Engineer: The target is V-type proton ATPase subunit G from Smittium.

Target sequence: MNPGSNSQGIQALFEAEKEASKIVEQARKYRVEKLKEARLEANKEVERLQEEKNNQIKQVQLSSSELTKLENDMQNEVESKIKNIDELYNTNKSKAIELVLKATTDF

Starting minibinder: SDEAAELAAEFKKLPEKHEKDMKEIRRILSGGPGPEDLEKALKIADEMQADQEDFEEKVDEFLDSQS

Co-folded model of the target and the binder:
Amino acid sequence: MNPGSNSQGIQALFEAEKEASKIVEQARKYRVEKLKEARLEANKEVERLQEEKNNQIKQVQLSSSELTKLENDMQNEVESKIKNIDELYNTNKSKAIELVLKATTDF
Amino acid sequence: SDEAAELAAEFKKLPEKHEKDMKEIRRILSGGPGPEDLEKALKIADEMQADQEDFEEKVDEFLDSQS
Repeated sequence: MNPGSNSQGIQALFEAEKEASKIVEQARKYRVEKLKEARLEANKEVERLQEEKNNQIKQVQLSSSELTKLENDMQNEVESKIKNIDELYNTNKSKAIELVLKATTDF
Repeated sequence: SDEAAELAAEFKKLPEKHEKDMKEIRRILSGGPGPEDLEKALKIADEMQADQEDFEEKVDEFLDSQS
């Protein structure tokens, strides 16, 4: 019986596990990089669409009724953003209260 | 911890700024706003959203580190 064969088998297992871990990490990094690229492209597209919308507004000669509709649409957008901000603020307030309570009661 | 104290200090600033920004938007909306006024209100709202998202990220990272 070769006493070194058990040591070689254990070493081979370590090397295989190490290589598998490296492949998983490389795949994770690749996915992270692709997500960053996708987010950058999405942000560029949002920015382009916003610029196109602004240019269309500048190019349109508006009647009085069309100006009123634009103002109403913009006011509705502000109110929608405020609603989302209030929801996020309330969530953050609850999290901050939890943080303060932990700081005063446990540590 | 120093990190919890820093977050608590940021928390003290958030309600005051949030109220100030909200009051300004409501002032704009109540005054018969034209397109320029509404652009200003949208800019304030975008800034408010960024403030809240930045704070949420910091608090979530801290709370996750405690688990």

Analyst: All structures and binding outcomes here are predictions from modeling, not measurements.

Engineer: The first mutant has asparagine in place of Pro35 and glycine in place of Gln49, both in the binder's second helix. Pro35 rests against the target's Leu67 and Glu71, and Gln49 against its Ile85. What happens?

Analyst: It is predicted to bind more weakly than the starting design, our current lead. Asn35 only grazes the target's Leu70, Glu71 and Met74, and Gly49 its Ile85 and Leu88. Looser packing at both sites probably outweighs some gains elsewhere.

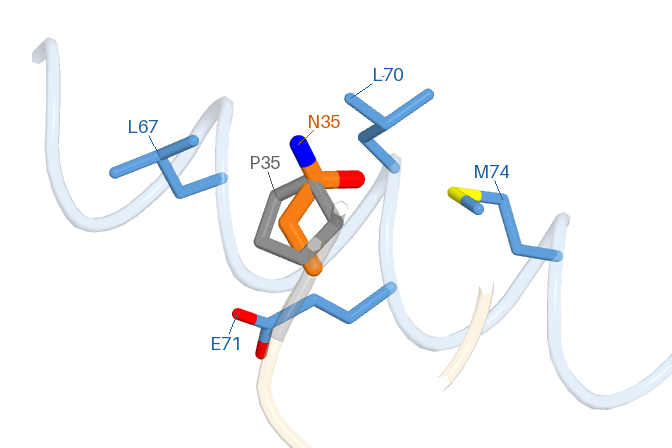
Asparagine in place of Pro35 near Leu67, Leu70, Glu71 and Met74, with the old side chain gray, the new one orange and target residues blue. The close-ups each come from a single predicted structure, whose polar contacts are dashed; the text follows the consensus of the predictions, so the two can differ.

Engineer: What about tryptophan in place of Gln49 with lysine in place of Gln52? Gln52 lies against the target's Leu88 and Tyr89 and hydrogen-bonds to its Asn92.

Analyst: That is predicted to bind far more weakly, and no reliable complex emerges. Tryptophan may crowd the site, or lysine may fail to reproduce glutamine's hydrogen bonds.

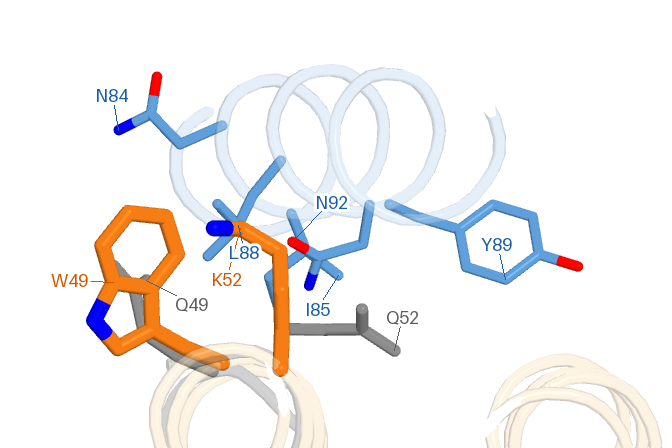
Trp49 and Lys52, overlaid on the earlier pose, near the target's Ile85, Leu88, Tyr89 and Asn92.

Engineer: And valine in place of Gln49 with lysine in place of Leu63, which brushes the target's Glu98 and Lys102?

Analyst: The mutant is predicted to bind much more weakly. Val49 still meets the target's Ile85, and Lys63 skims its Leu99, so contacts hardly explain a loss this large.

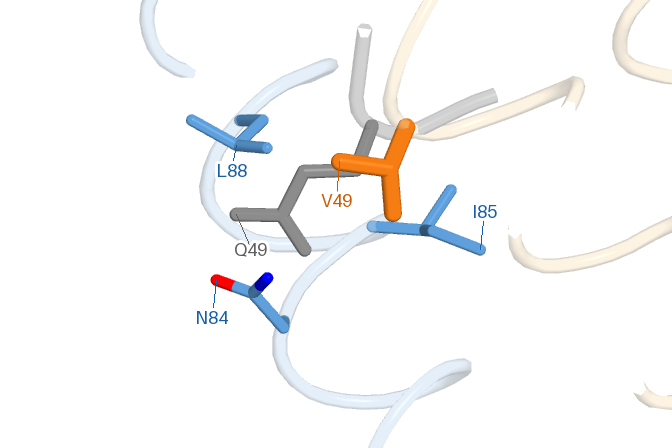
Valine in place of Gln49, near the target's Asn84, Ile85 and Leu88.

Engineer: Take asparagine in place of Leu7, in the first helix, and tyrosine in place of Ala41, in the second. The old residues touch the target's Leu99 and Val78, respectively.

Analyst: Far weaker binding is predicted, with no dependable placement. Alanine may fill a space too tight for a ring, though making position 7 polar could contribute.

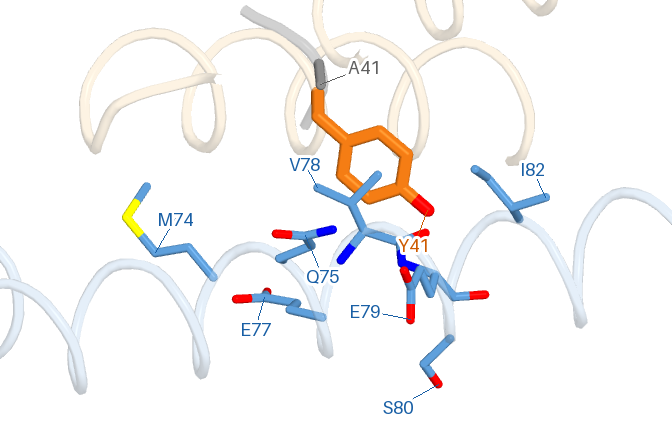
Tyrosine in place of Ala41, overlaid on the earlier pose, near the target's Met74, Val78 and Ile82.

Engineer: How about phenylalanine in place of Glu56 and methionine in place of Phe62? Glu56 forms a salt bridge with the target's Lys95, and Phe62 covers its Leu99.

Analyst: Predicted binding is about the same. Phe56 lies against the target's Tyr89, Asn92 and Lys93, and Met62 keeps the Leu99 contact. New packing may offset losing the salt bridge and the hydrogen bonds of the binder's Gln52.

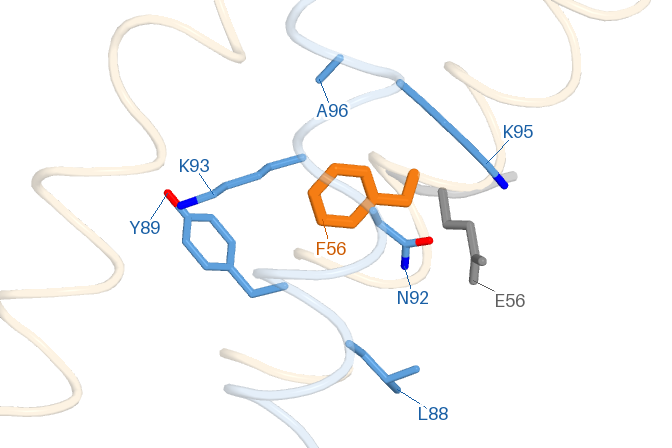
Phenylalanine in place of Glu56, near the target's Tyr89, Asn92, Lys93 and Lys95.

Engineer: Suppose we put asparagine in place of His18 and leucine in place of Gln49. His18, in the first helix, sits against the target's Tyr89.

Analyst: This one is predicted to bind more weakly. Leu49 reaches the target's Lys81, Asn84 and Ile85, but Asn18 scarcely meets Tyr89, and the binder's Ile25 and Phe55 lose contacts. Asparagine may cover an aromatic neighbor less well than histidine's ring.

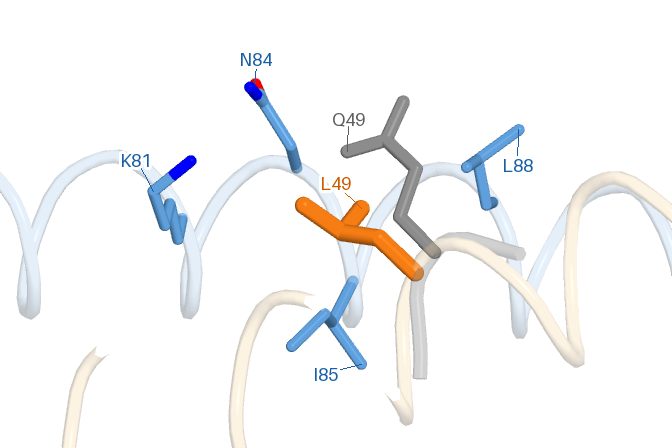
Leucine in place of Gln49, near the target's Lys81, Asn84, Ile85 and Leu88.

Engineer: Next is tryptophan in place of Ile25 with aspartate in place of Leu42. Ile25 touches the target's Ile82 from the first helix, and Leu42 its Glu77, Val78 and Lys81 from the second.

Analyst: Predicted binding falls sharply, and the model finds no trustworthy arrangement. Aspartate would put a charge against greasy Val78 and beside acidic Glu77, while tryptophan may be too large. Either could be responsible.

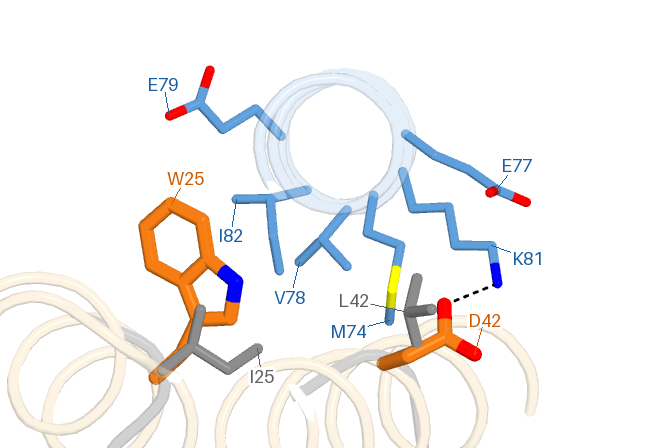
Asp42 and Trp25, near the target's Glu77, Val78, Lys81 and Ile82.

Engineer: What of serine in place of Leu7, beside the target's Leu99, and leucine in place of Ala45, a second-helix residue against its Lys81?

Analyst: The binding prediction is essentially unchanged. Ser7 keeps only a faint contact, so leucine looks dispensable there. Leu45 spreads over the target's Val78, Lys81 and Ile82, while the binder's Met22 and Ile25 lose Ile82, suggesting one contact is traded for another.

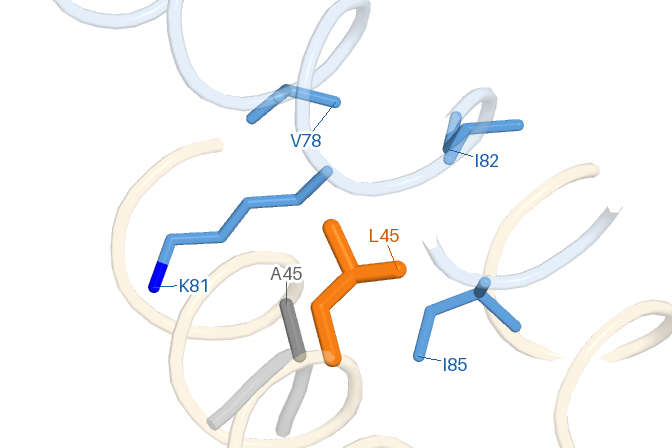
Leucine in place of Ala45, near the target's Val78, Lys81, Ile82 and Ile85.

Engineer: Now consider serine in place of His18 and leucine in place of Ile25, the residues against the target's Tyr89 and Ile82.

Analyst: The mutant is predicted to bind more weakly. Leu25 still meets Ile82, but Ser18 makes no lasting contact. Losing the ring beside Tyr89 is the likelier cause.

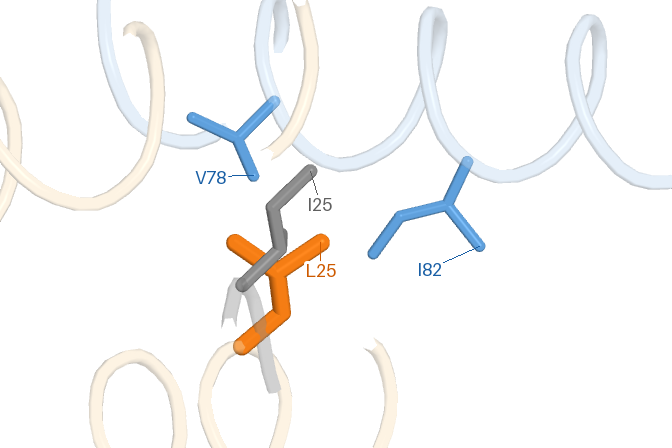
Leucine in place of Ile25, near the target's Val78 and Ile82.

Engineer: And alanine in place of His18 with glutamate in place of Asp60, which forms a second-helix salt bridge to the target's Lys95?

Analyst: It is predicted to bind far more weakly, without a credible bound structure. Glutamate keeps the charge, and every His18 replacement has accompanied a loss, so I suspect the alanine, though no mutant isolates it.

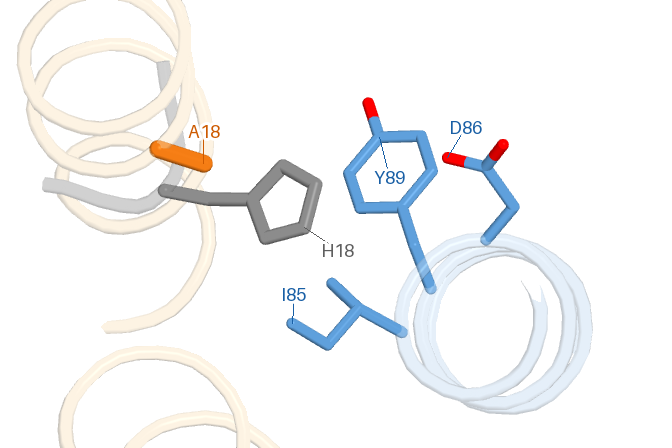
Alanine in place of His18, near the target's Ile85, Asp86 and Tyr89.

Engineer: What about arginine in place of Ala41, against the target's Val78, and methionine in place of Phe55, which lies over its Asn92 and Ala96?

Analyst: A steep drop in binding is predicted, and the binder's position is uncertain. Like tyrosine, arginine is much bigger than alanine, which fits a cramped site at 41. Losing the ring at 55 may also matter.

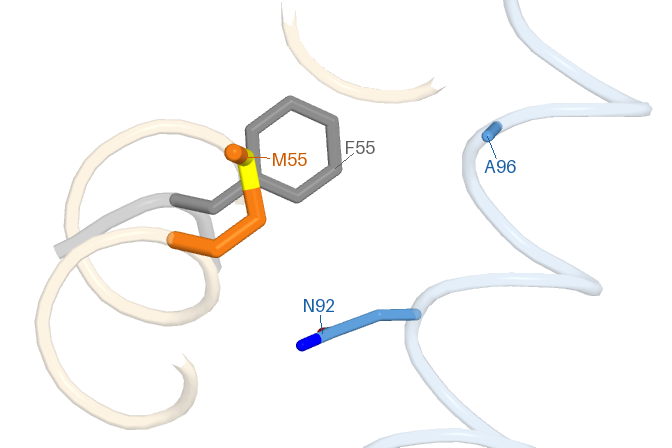
Methionine in place of Phe55, near the target's Asn92 and Ala96.

Engineer: Take tyrosine in place of Ala45 and tyrosine in place of Phe62, where the old residues meet the target's Lys81 and Leu99.

Analyst: That pair is predicted to bind much more weakly, with no convincing complex. Position 45 accommodates leucine, but a rigid ring may exceed its room. The added hydroxyl at 62 is a milder change.

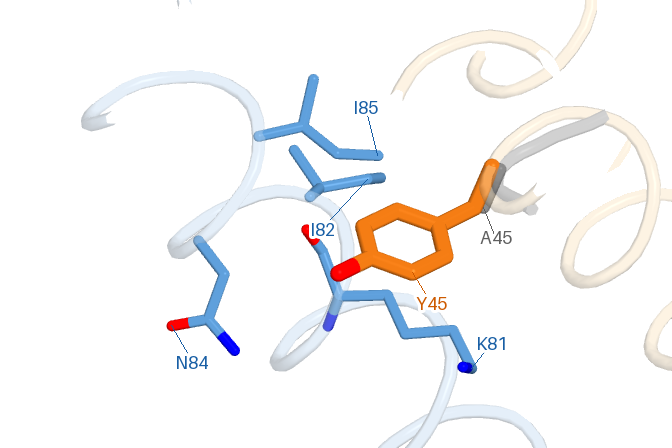
Tyrosine in place of Ala45, overlaid on the earlier pose, near the target's Lys81, Ile82 and Ile85.

Engineer: How about glycine in place of Glu56, the partner of the target's Lys95, and phenylalanine in place of Leu63, which lightly touches its Glu98 and Lys102?

Analyst: This mutant is predicted to bind more tightly and becomes the current lead. Phe63 settles against the target's Glu98 and Leu99, and the binder's Val59 also gains Leu99, though Phe55 loses Ala96. Gly56 only brushes Asn92 and Lys95. Better hydrophobic cover around Leu99 plausibly outweighs the lost salt bridge, but the edits are not separated.

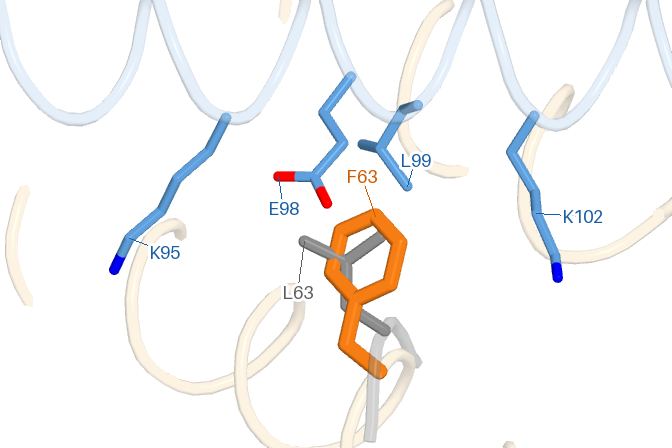
Phenylalanine in place of Leu63, near the target's Lys95, Glu98, Leu99 and Lys102.

Engineer: On that lead, what about aspartate in place of Glu61 and tyrosine in place of Phe62? Glu61 has no persistent target contact, and Phe62 now touches the target's Leu99 and Lys102.

Analyst: Predicted binding stays about level, so neither edit is kept. Asp61 remains uninvolved, and Tyr62 keeps the same partners. That points toward Tyr45 as the problem in the double-tyrosine mutant, although the background differs.

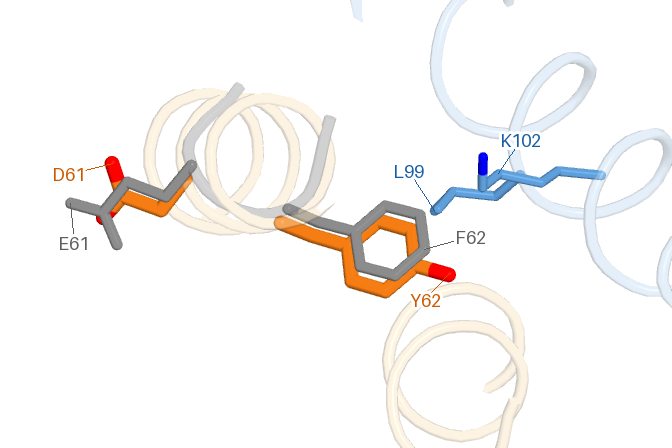
Tyr62 and Asp61, near the target's Leu99 and Lys102.

Engineer: In the first helix, consider alanine in place of Pro15 and alanine in place of Ser30. Pro15 rests against the target's Tyr89, while Ser30 makes no regular contact.

Analyst: It is predicted to bind more tightly, and both edits join the current lead. Ala15 still touches Tyr89 and Ala30 stays clear, so contacts don't explain the gain. Alanine favors helices more than proline or serine does, and may steady this one.

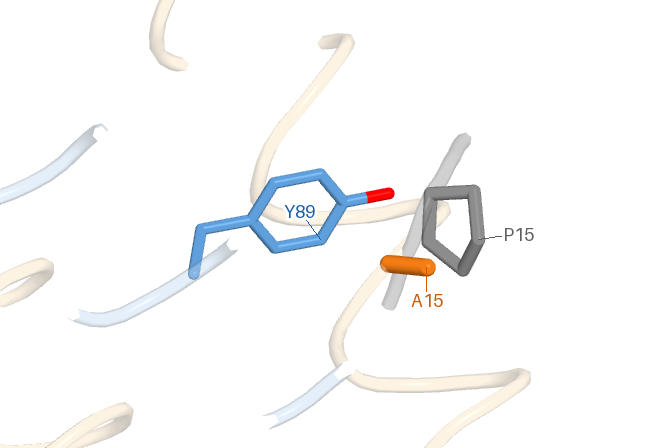
Alanine in place of Pro15, beside the target's Tyr89.

Engineer: What about valine in place of Leu38 and arginine in place of Glu39, early in the second helix? Leu38 spans the target's Glu71, Met74 and Gln75, and Glu39 grazes its Met74.

Analyst: Weaker binding is predicted. Val38 reaches only Met74, and Arg39 has no stable partner. The binder's Ile25, Leu29 and Ala41 also lose their hold on the target's Ile82 or Val78, so the shorter side chain may loosen this whole end.

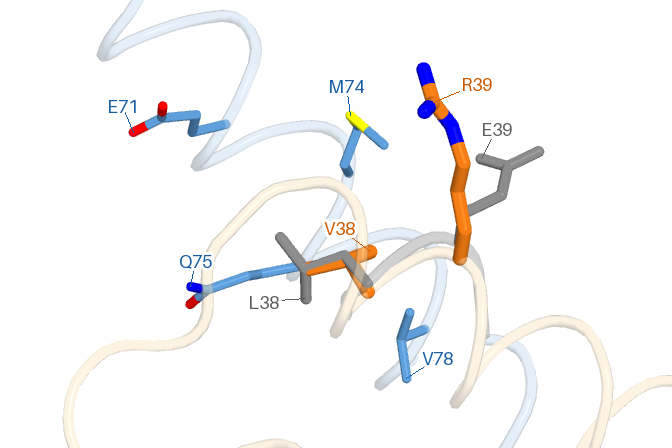
Val38 and Arg39, near the target's Glu71, Met74, Gln75 and Val78.

Engineer: And histidine in place of Phe55 with phenylalanine in place of Val59? In the current lead, Phe55 touches the target's Asn92, and Val59 its Lys95 and Leu99.

Analyst: There is no real change in predicted binding, so the lead stands. Phe59 extends across the target's Asn92, Lys95, Ala96 and Leu99, while His55 hardly meets Asn92. A gain at one position may cancel a loss at the other.

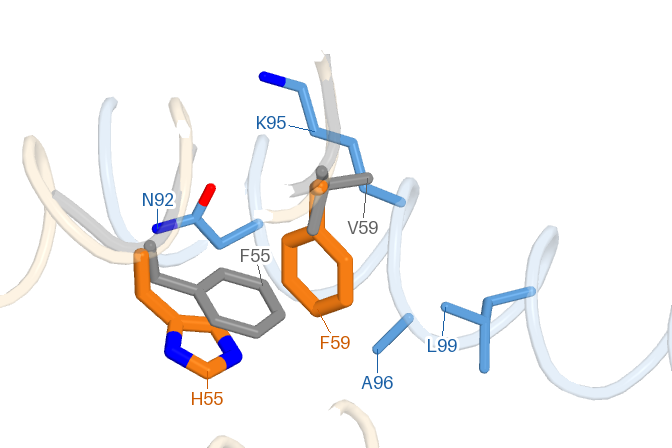
Phe59 and His55, near the target's Asn92, Lys95, Ala96 and Leu99.

Engineer: Which design is best overall?

Analyst: The one carrying Ala15, Ala30, Gly56 and Phe63. It is predicted to bind more tightly than the start, with a confidently modeled interface.

Its sequence: SDEAAELAAEFKKLAEKHEKDMKEIRRILAGGPGPEDLEKALKIADEMQADQEDFGEKVDEFFDSQS

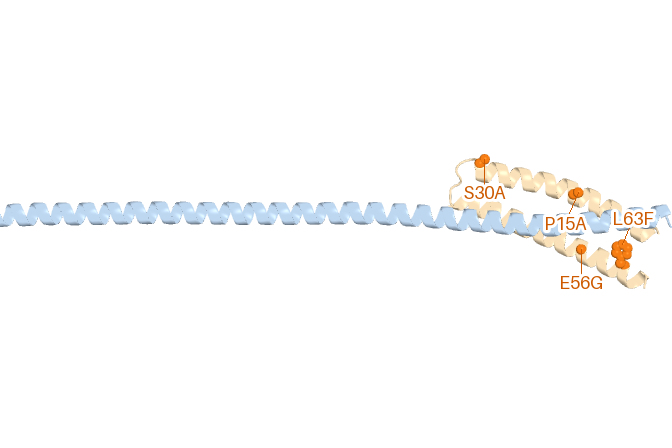
The whole final complex, with the target pale blue, the binder pale orange and side chains that differ from the start as orange spheres.

Engineer: So what does this target want from a binder?

Analyst: The predictions favor two helices covering its helical surface from Leu67 to Lys102. At one end, they favor the binder's Leu38, Leu42, Ile25 and a small Ala41 around the target's Met74, Val78 and Ile82. In the middle, they favor the binder's Gln49 against Ile85, His18 against Tyr89 and Gln52 hydrogen-bonding to Asn92. At the other end, they favor hydrophobic side chains at binder positions 59, 62 and 63 around the target's Leu99, with phenylalanine at 63.

The best design keeps salt bridges from its Asp46 and Asp60 to the target's Lys81 and Lys95, while Glu56 seems expendable. Alanine suits binder positions 15 and 30. The predictions disfavor bulk at 41, tyrosine at 45, aspartate at 42, shrinking His18 or Leu38, and the Gln49 replacements tried. Because every mutant pairs two edits, each single-position preference remains an inference.